A lone proline, set between a glycine and a valine on a strand, marked one side of the binding site on the target, an H-type lectin domain-containing protein. The binder was a nanobody. All the complexes described here were modeled, and the outcomes are predictions drawn from them, not measurements.

Target sequence: MQSGNTYNGSYQDNTWKLNQGPVGERIFTRAVTFESKFAQPPKVVIGLSGLDVDGTKNNRVQVTAKNITESGFVVEYKTWYDTVLYSVWTNWVAYGE

Starting nanobody: QVQLVESGGGLVQAGGSLRLSCAASRSVENLKRMGWYRQAPGKQRELVADISDRGFTMYADSVKGRFTIARDNAKNTAYLQMNSLKPEDTAVYYCNAKIKDGVVIELWGQGTQVTVSS

Folding the sequences together gives this model.
Amino acid sequence: MQSGNTYNGSYQDNTWKLNQGPVGERIFTRAVTFESKFAQPPKVVIGLSGLDVDGTKNNRVQVTAKNITESGFVVEYKTWYDTVLYSVWTNWVAYGE
Amino acid sequence: QVQLVESGGGLVQAGGSLRLSCAASRSVENLKRMGWYRQAPGKQRELVADISDRGFTMYADSVKGRFTIARDNAKNTAYLQMNSLKPEDTAVYYCNAKIKDGVVIELWGQGTQVTVSS
Repeated sequence: MQSGNTYNGSYQDNTWKLNQGPVGERIFTRAVTFESKFAQPPKVVIGLSGLDVDGTKNNRVQVTAKNITESGFVVEYKTWYDTVLYSVWTNWVAYGE
Repeated sequence: QVQLVESGGGLVQAGGSLRLSCAASRSVENLKRMGWYRQAPGKQRELVADISDRGFTMYADSVKGRFTIARDNAKNTAYLQMNSLKPEDTAVYYCNAKIKDGVVIELWGQGTQVTVSS
């Protein structure tokens, strides 16, 4: 088993853009590389562990582990409409061989 | 007691420019967002653009690249530069401000007419 965390946001990365941009669906992605390669693509559980948001807007956030391989996966951070996300933290667990 | 004072609307030909201004009537702490909504006849009021106290902006997709919002926090004033205006931009533009101090308090201006003739 392997585990880790991510945190991404406007203070850390000027490509974040979930704190601005056009009204509508907005997505940020980040690659995660496993420290050790699995024998086959593992199962990944990912969850929110923190949010820094503009409280003058409704909260809309979804995080997903996508493109899971033996070597890693992609964290997808999604928001929509007029939501402003300054930062998002996640914890994840990968399990398998 | 706090009011938003709007200026800058009017009639302009397609392709022209206008600049809207919106100032709070008194100094207001925790003024988290300022911006504009617009409402055309028979349509719902929609967000045009807003800007946070930290300078981050949101734009409606229909105005991105043509409109620019800016803010002077010391003067509690926001500005909307509207370039390359189109007839579909015709609407009443309402300044909006959001204050957060435990709860969100929303302020609205009286609205200013923008008319873009073809």

Numbering runs sequentially along each chain and follows no antibody scheme. At the start, the binder's CDR2 residues Thr57 and Tyr59 paired backbone to backbone with the target strand around that proline, Pro22, while Arg54, Phe56 and Met58 rested on the neighboring surface. The binder's Arg33 (CDR1) and Asp50 (CDR2) formed salt bridges with a target loop, at Asp54 and Lys57 respectively. Each variant was made from, and compared with, the best design so far, called the working design.

The edits R33L and F56Y were expected to reduce affinity. Leucine could not keep the salt bridge to target Asp54, and tyrosine added a hydroxyl to a ring that had lain against target Asn19, Gln20 and Tyr86. The variant could not be placed reliably, so either edit may have been responsible.

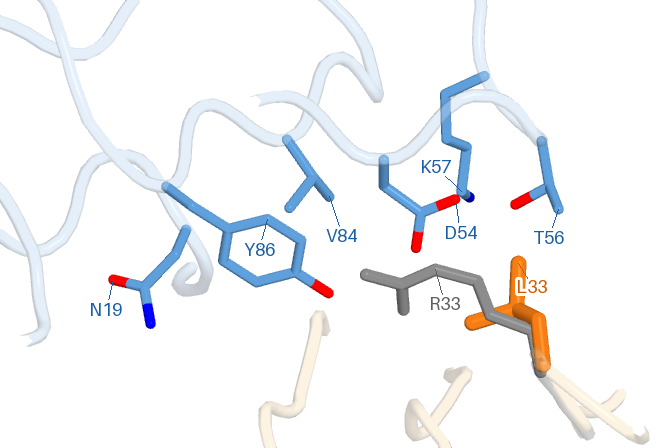
R33L is laid onto the earlier pose near target Asp54 and Lys57, with the old side chain gray, the new one orange and target residues blue. Here and below, any dashes link polar atoms that lie close in one sampled model; only those that persist from model to model count as bonds in the text.

S52T, alone in CDR2, was also expected to reduce affinity. Serine had only grazed target Tyr86. Threonine adds a methyl group that may have fitted poorly among its neighbors in this design, but no dependable pose showed the cause.

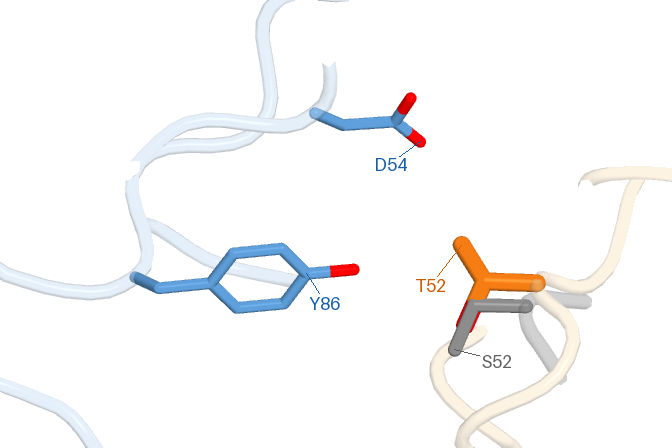
S52T is shown beside target Asp54 and Tyr86.

Reduced affinity was the expectation for R33V with S52L. Valine removed the charge that had paired with target Asp54, and leucine put more bulk near target Tyr86. The binding geometry was uncertain, and the two effects could not be separated.

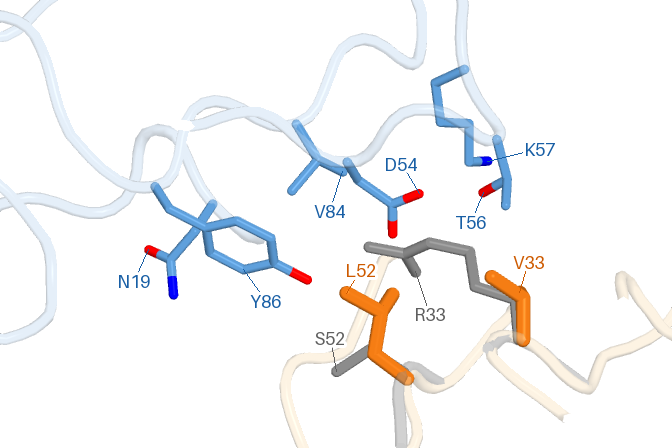
R33V and S52L are overlaid on the earlier pose near target Asp54, Lys57 and Tyr86.

Combining D50F with T57K was expected to lower affinity. Phenylalanine could not replace the salt bridge to target Lys57. Binder position 57 had bonded to target Gly21 through its backbone, which lysine could in principle still do, though the model was too uncertain to tell.

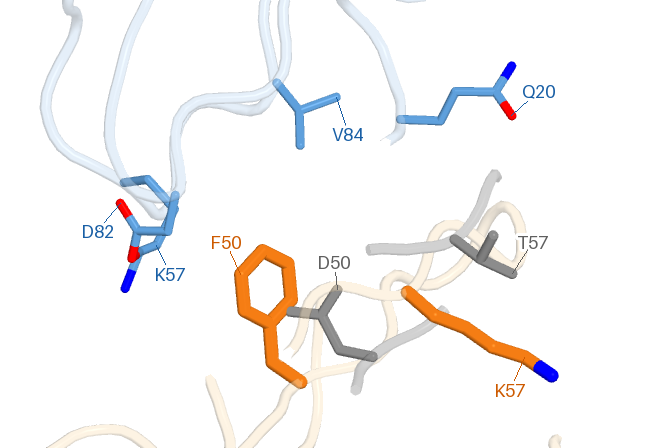
D50F and T57K appear with target Gln20, Lys57, Asp82 and Val84.

For Y59K with V104H, affinity was expected to fall. The first edit put a flexible, charged side chain on the residue paired with target Gly21 and Val23. The second made a CDR3 contact with target Thr56 larger and more polar. No trustworthy pose distinguished their effects.

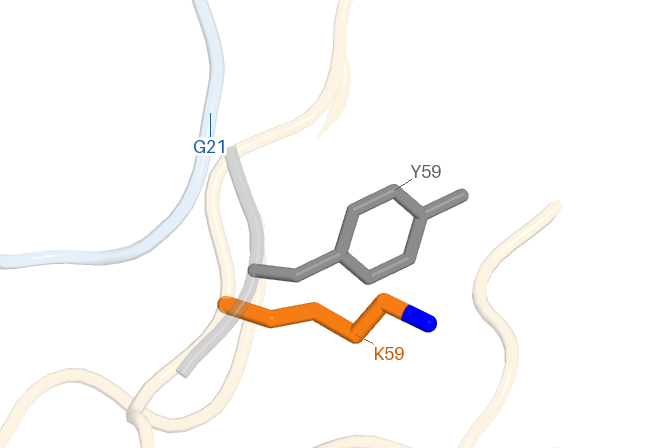
Y59K is shown next to target Gly21.

D50N and Y59E together were expected to reduce affinity. Asparagine neutralized the partner of target Lys57, and glutamate replaced the aromatic ring beside the target strand. Both were plausible costs, but the new contacts could not be established.

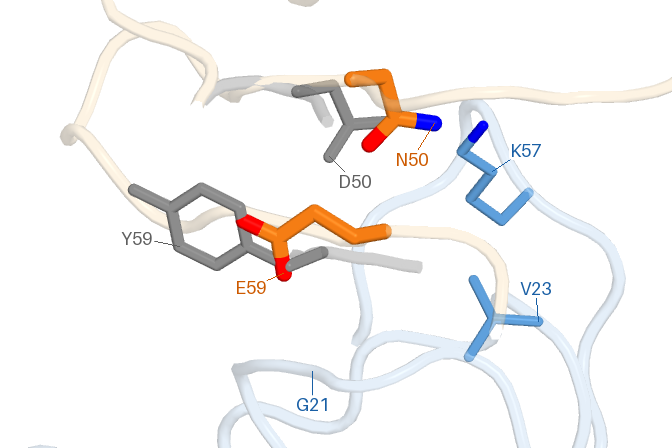
Y59E and D50N appear with target Gly21, Val23 and Lys57.

The CDR1 edit K32R was expected to leave affinity about the same. Arginine leaned on target Thr56 as lysine had, consistent with one long, positive side chain standing in for another. A contact between framework Lys64 and target Pro22 disappeared. The starting nanobody remained the working design.

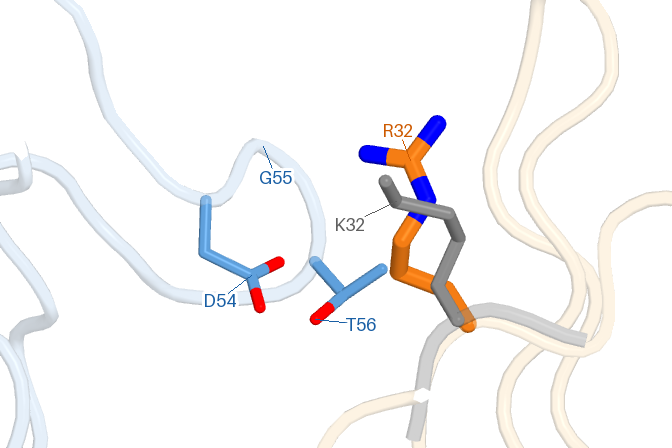
K32R is shown by target Asp54, Gly55 and Thr56.

T57S with M58I was expected to enhance affinity, and both edits entered the working design. Serine kept the backbone bond to target Gly21. Methionine had touched target Gln20, Val23, Arg26, Asp82 and Val84, whereas isoleucine kept only Gln20 and Val84. Elsewhere, binder Arg54 gained a salt bridge to target Asp52. The stiffer, branched isoleucine may have helped seat CDR2, although neither edit was tested alone.

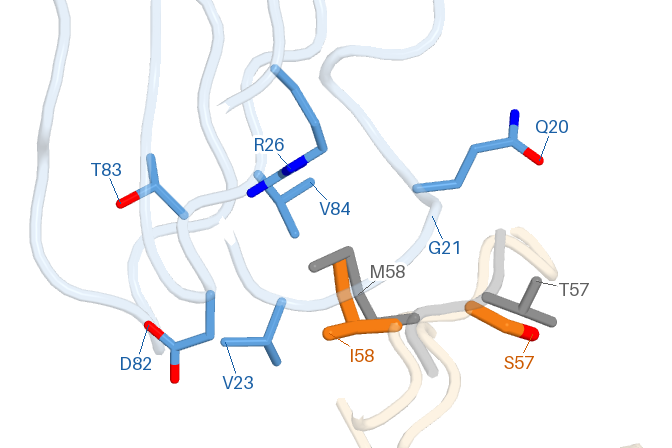
M58I and T57S appear among target Gln20, Gly21, Val23 and Val84.

D50G and R54G were expected to reduce affinity sharply. They removed the side chains that bridged to target Lys57 and Asp52, along with the arginine's contacts to target Tyr11 and Tyr86. Two glycines could also have loosened CDR2, and no reliable pose emerged.

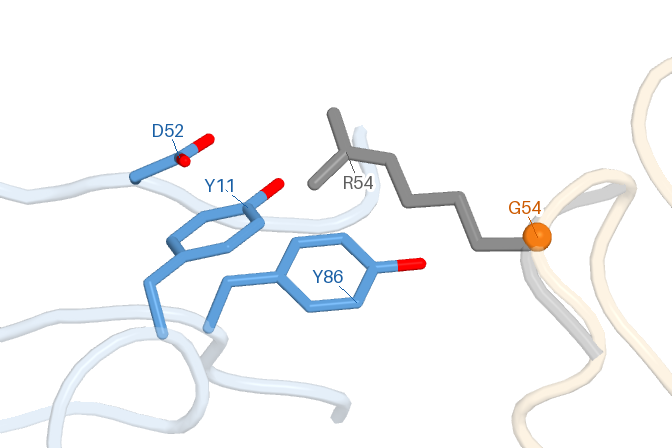
R54G is laid onto the earlier pose near target Tyr11, Asp52 and Tyr86.

A large drop in affinity was expected from R33E, D50P and Y59R. Glutamate brought a negative charge toward target Asp54, proline removed the partner of target Lys57 while constraining the backbone, and arginine replaced the ring beside the target strand. Without a credible pose, these explanations remained inferences.

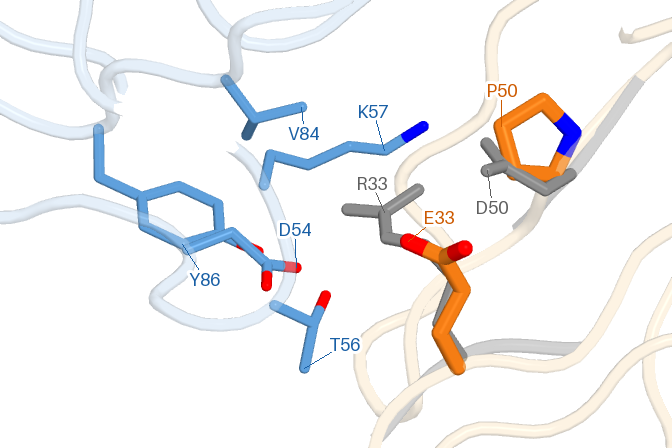
R33E and D50P are overlaid on the earlier pose near target Asp54, Thr56 and Lys57.

The variant with S52T, F56S and Y59W was expected to enhance affinity and became the working design. Binder Thr52 hydrogen-bonded to target Tyr86, and binder Ser56 exchanged the phenyl ring's broader packing for hydrogen bonds to target Asn19. The tryptophan kept the backbone pairing and added packing against target Gly21 and Pro22. Binder Arg33 and Lys98 also gained hydrogen bonds to target Thr56. S52T had been unfavorable alone, so its effect either depended on its neighbors or was outweighed here.

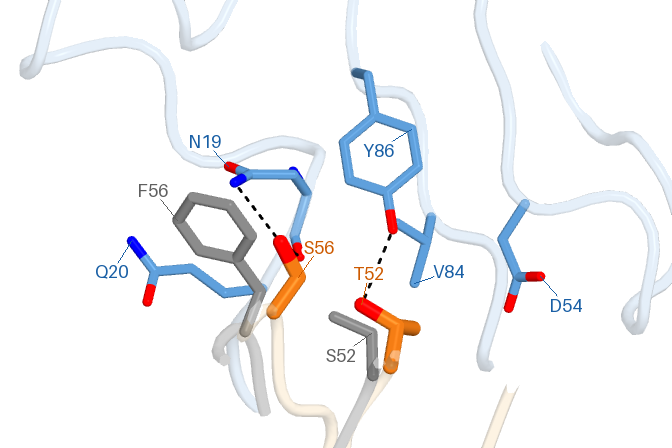
F56S and S52T are shown with target Asn19, Gln20, Asp54 and Tyr86.

The reversal W59Y was expected to reduce affinity greatly, and it left the binder without a dependable pose. This single edit isolated the value of tryptophan in this design, probably because its larger ring covered target Gly21 and Pro22. Glycine has no side chain, so it leaves backbone exposed for a flat ring to lie against.

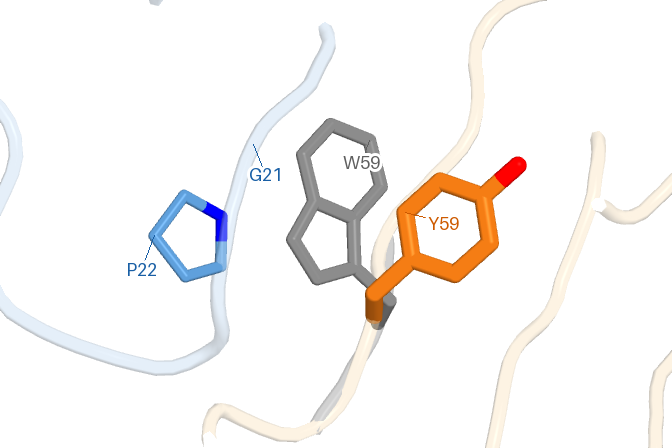
W59Y is laid onto the earlier pose beside target Gly21 and Pro22.

Enhanced affinity was expected from V28I with K32R, and both CDR1 edits were carried forward. Position 28 made no lasting target contact before or after, and position 32 still rested on target Thr56. Elsewhere, binder Arg33 traded its hydrogen bond with target Thr56 for one to the backbone of target Asp82 and no longer sat close to the like charge of target Lys57. Binder Asp50 lost its salt bridge. Since K32R had been neutral earlier, an indirect adjustment of the loop was plausible, but the edited residues' own contacts did not explain the gain.

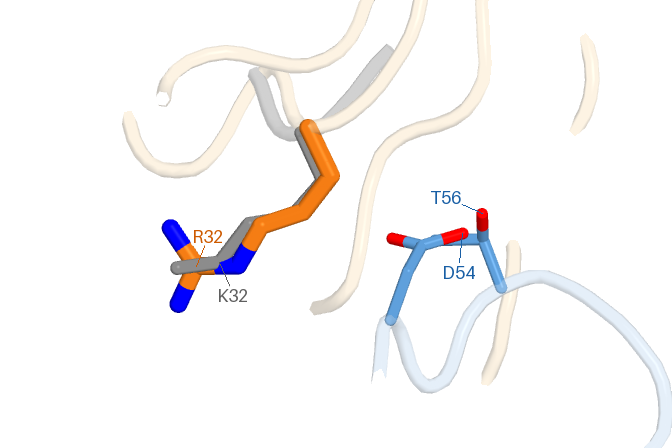
K32R appears beside target Asp54 and Thr56.

R54Q with W59N was expected to reduce affinity substantially. Glutamine lacked the charge for a salt bridge to target Asp52, and asparagine offered little surface to cover target Gly21 and Pro22. The complex could not be modeled with confidence.

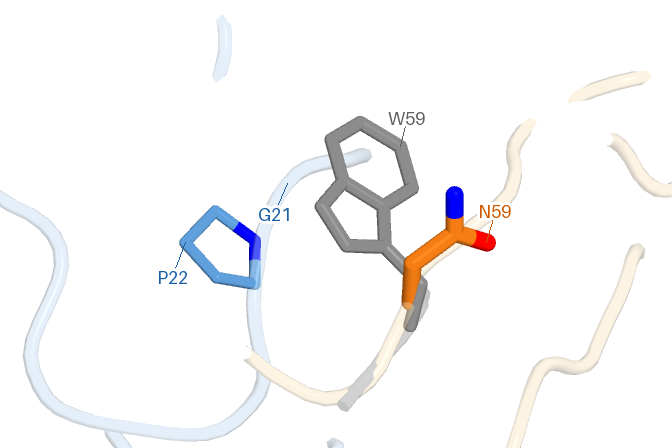
W59N is overlaid on the earlier pose at target Gly21 and Pro22.

S56G was expected to enhance affinity and joined the working design. Glycine gave up serine's hydrogen bonds to target Asn19, but neighboring binder Ser57 gained a backbone bond to that same residue. Binder Trp59 also reached target Gln20, while some packing elsewhere was lost. Glycine's small size and flexibility may have let the two backbones pair more fully.

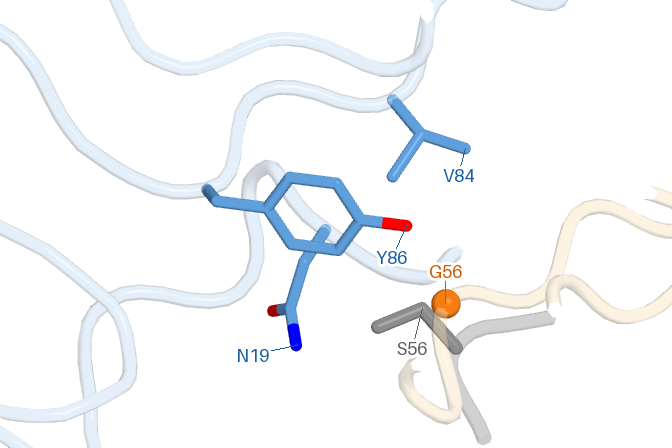
S56G is shown near target Asn19, Val84 and Tyr86.

With R32S and W59V, affinity was expected to fall steeply. Serine scarcely reached target Thr56. Valine kept the backbone bonds to target Gly21 and Val23 but lost the packing on Gln20, Gly21 and Pro22, and binder Arg33 lost its salt bridge to target Asp54. Backbone pairing apparently could not make up for these losses.

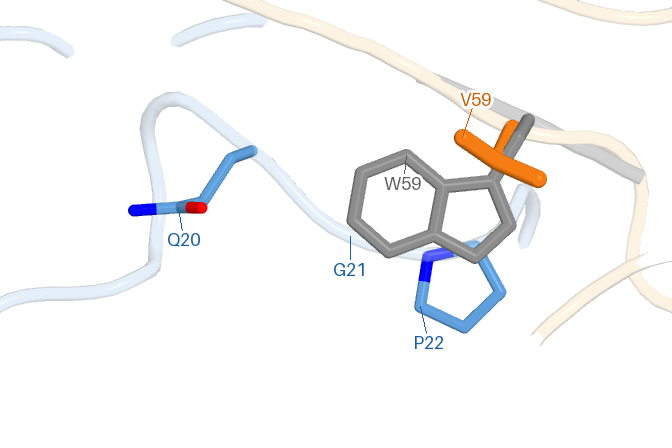
W59V appears with target Gln20, Gly21 and Pro22.

R54V, W59T and V104H were expected to reduce affinity severely. Short, branched residues replaced both the arginine paired with target Asp52 and the ring over target Pro22, while histidine altered the residue facing target Thr56. The pose was unresolved, and no single edit could be blamed.

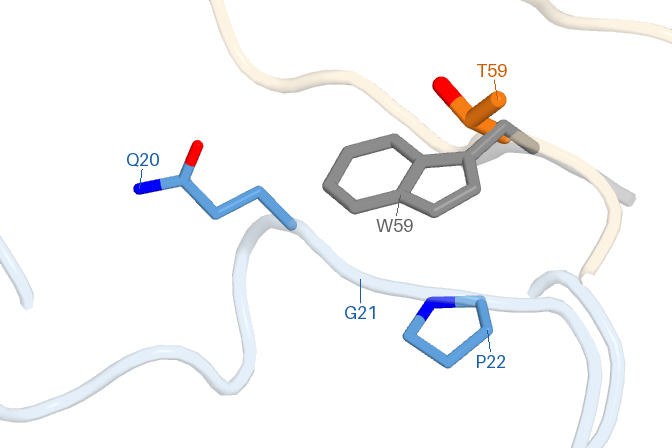
W59T is laid onto the earlier pose by target Gln20, Gly21 and Pro22.

Much lower affinity was expected for R33I with V103Y. Isoleucine could reproduce neither the salt bridge to target Asp54 nor the hydrogen bond to the backbone of target Asp82. Binder Val103 in CDR3 had made no consistent target contact, so the lost arginine was the likelier cause, though no reliable pose confirmed it.

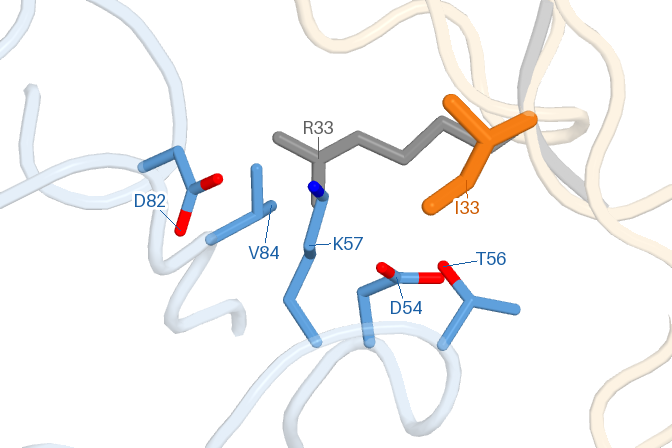
R33I is overlaid on the earlier pose near target Asp54, Lys57 and Asp82.

R54Y and V104S were expected to reduce affinity by a wide margin. Tyrosine still lay against target Tyr86 but made no salt bridge to target Asp52, and serine lost the contact with target Thr56. Binder Arg33 also lost its bonds to target Asp54 and Asp82, and framework Tyr37 its hydrogen bond to target Lys57, suggesting that the disturbance spread beyond the edits.

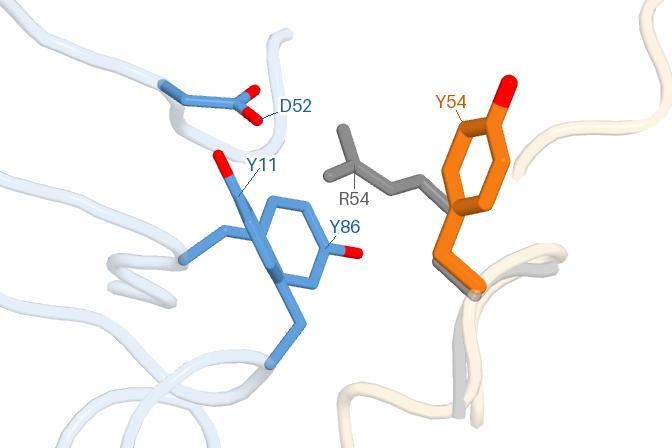
R54Y is shown with target Tyr11, Asp52 and Tyr86.

The best design overall was the working design left by S56G. It differed from the start by V28I, K32R, S52T, F56G, T57S, M58I and Y59W, had a confidently modeled interface, and was expected to bind far more strongly.

Final sequence: QVQLVESGGGLVQAGGSLRLSCAASRSIENLRRMGWYRQAPGKQRELVADITDRGGSIWADSVKGRFTIARDNAKNTAYLQMNSLKPEDTAVYYCNAKIKDGVVIELWGQGTQVTVSS

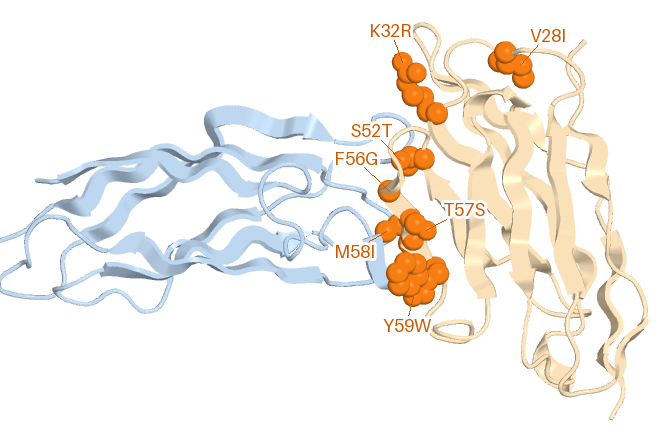
The whole final complex is shown with the target pale blue, the binder pale orange and the side chains that differ from the start as orange spheres.

Taken together, the predictions favored a binder whose CDR2 paired with the target backbone at Asn19, Gly21 and Val23, through binder positions 57 and 59. The clearest preferences, each isolated by a single edit, were tryptophan at 59 to cover target Gln20 through Pro22, and glycine over serine at 56. Serine at 57, isoleucine at 58 against target Val23, Asp82 and Val84, and threonine at 52 bonded to target Tyr86 were favored only in combinations.

The predictions also favored arginines at binder positions 33 and 54, facing target Asp54 and Asp52 respectively. Binder Arg32, Lys98 and Val104 supplied packing around target Thr56, and framework Tyr37 offered a hydrogen bond to target Lys57. Every variant that replaced binder Arg33, Asp50, Arg54 or Val104 fared worse, although each carried other edits and the Asp50 salt bridge did not persist. The models therefore argued for keeping those residues, and against putting a smaller or charged side chain in place of the tryptophan over the target's proline.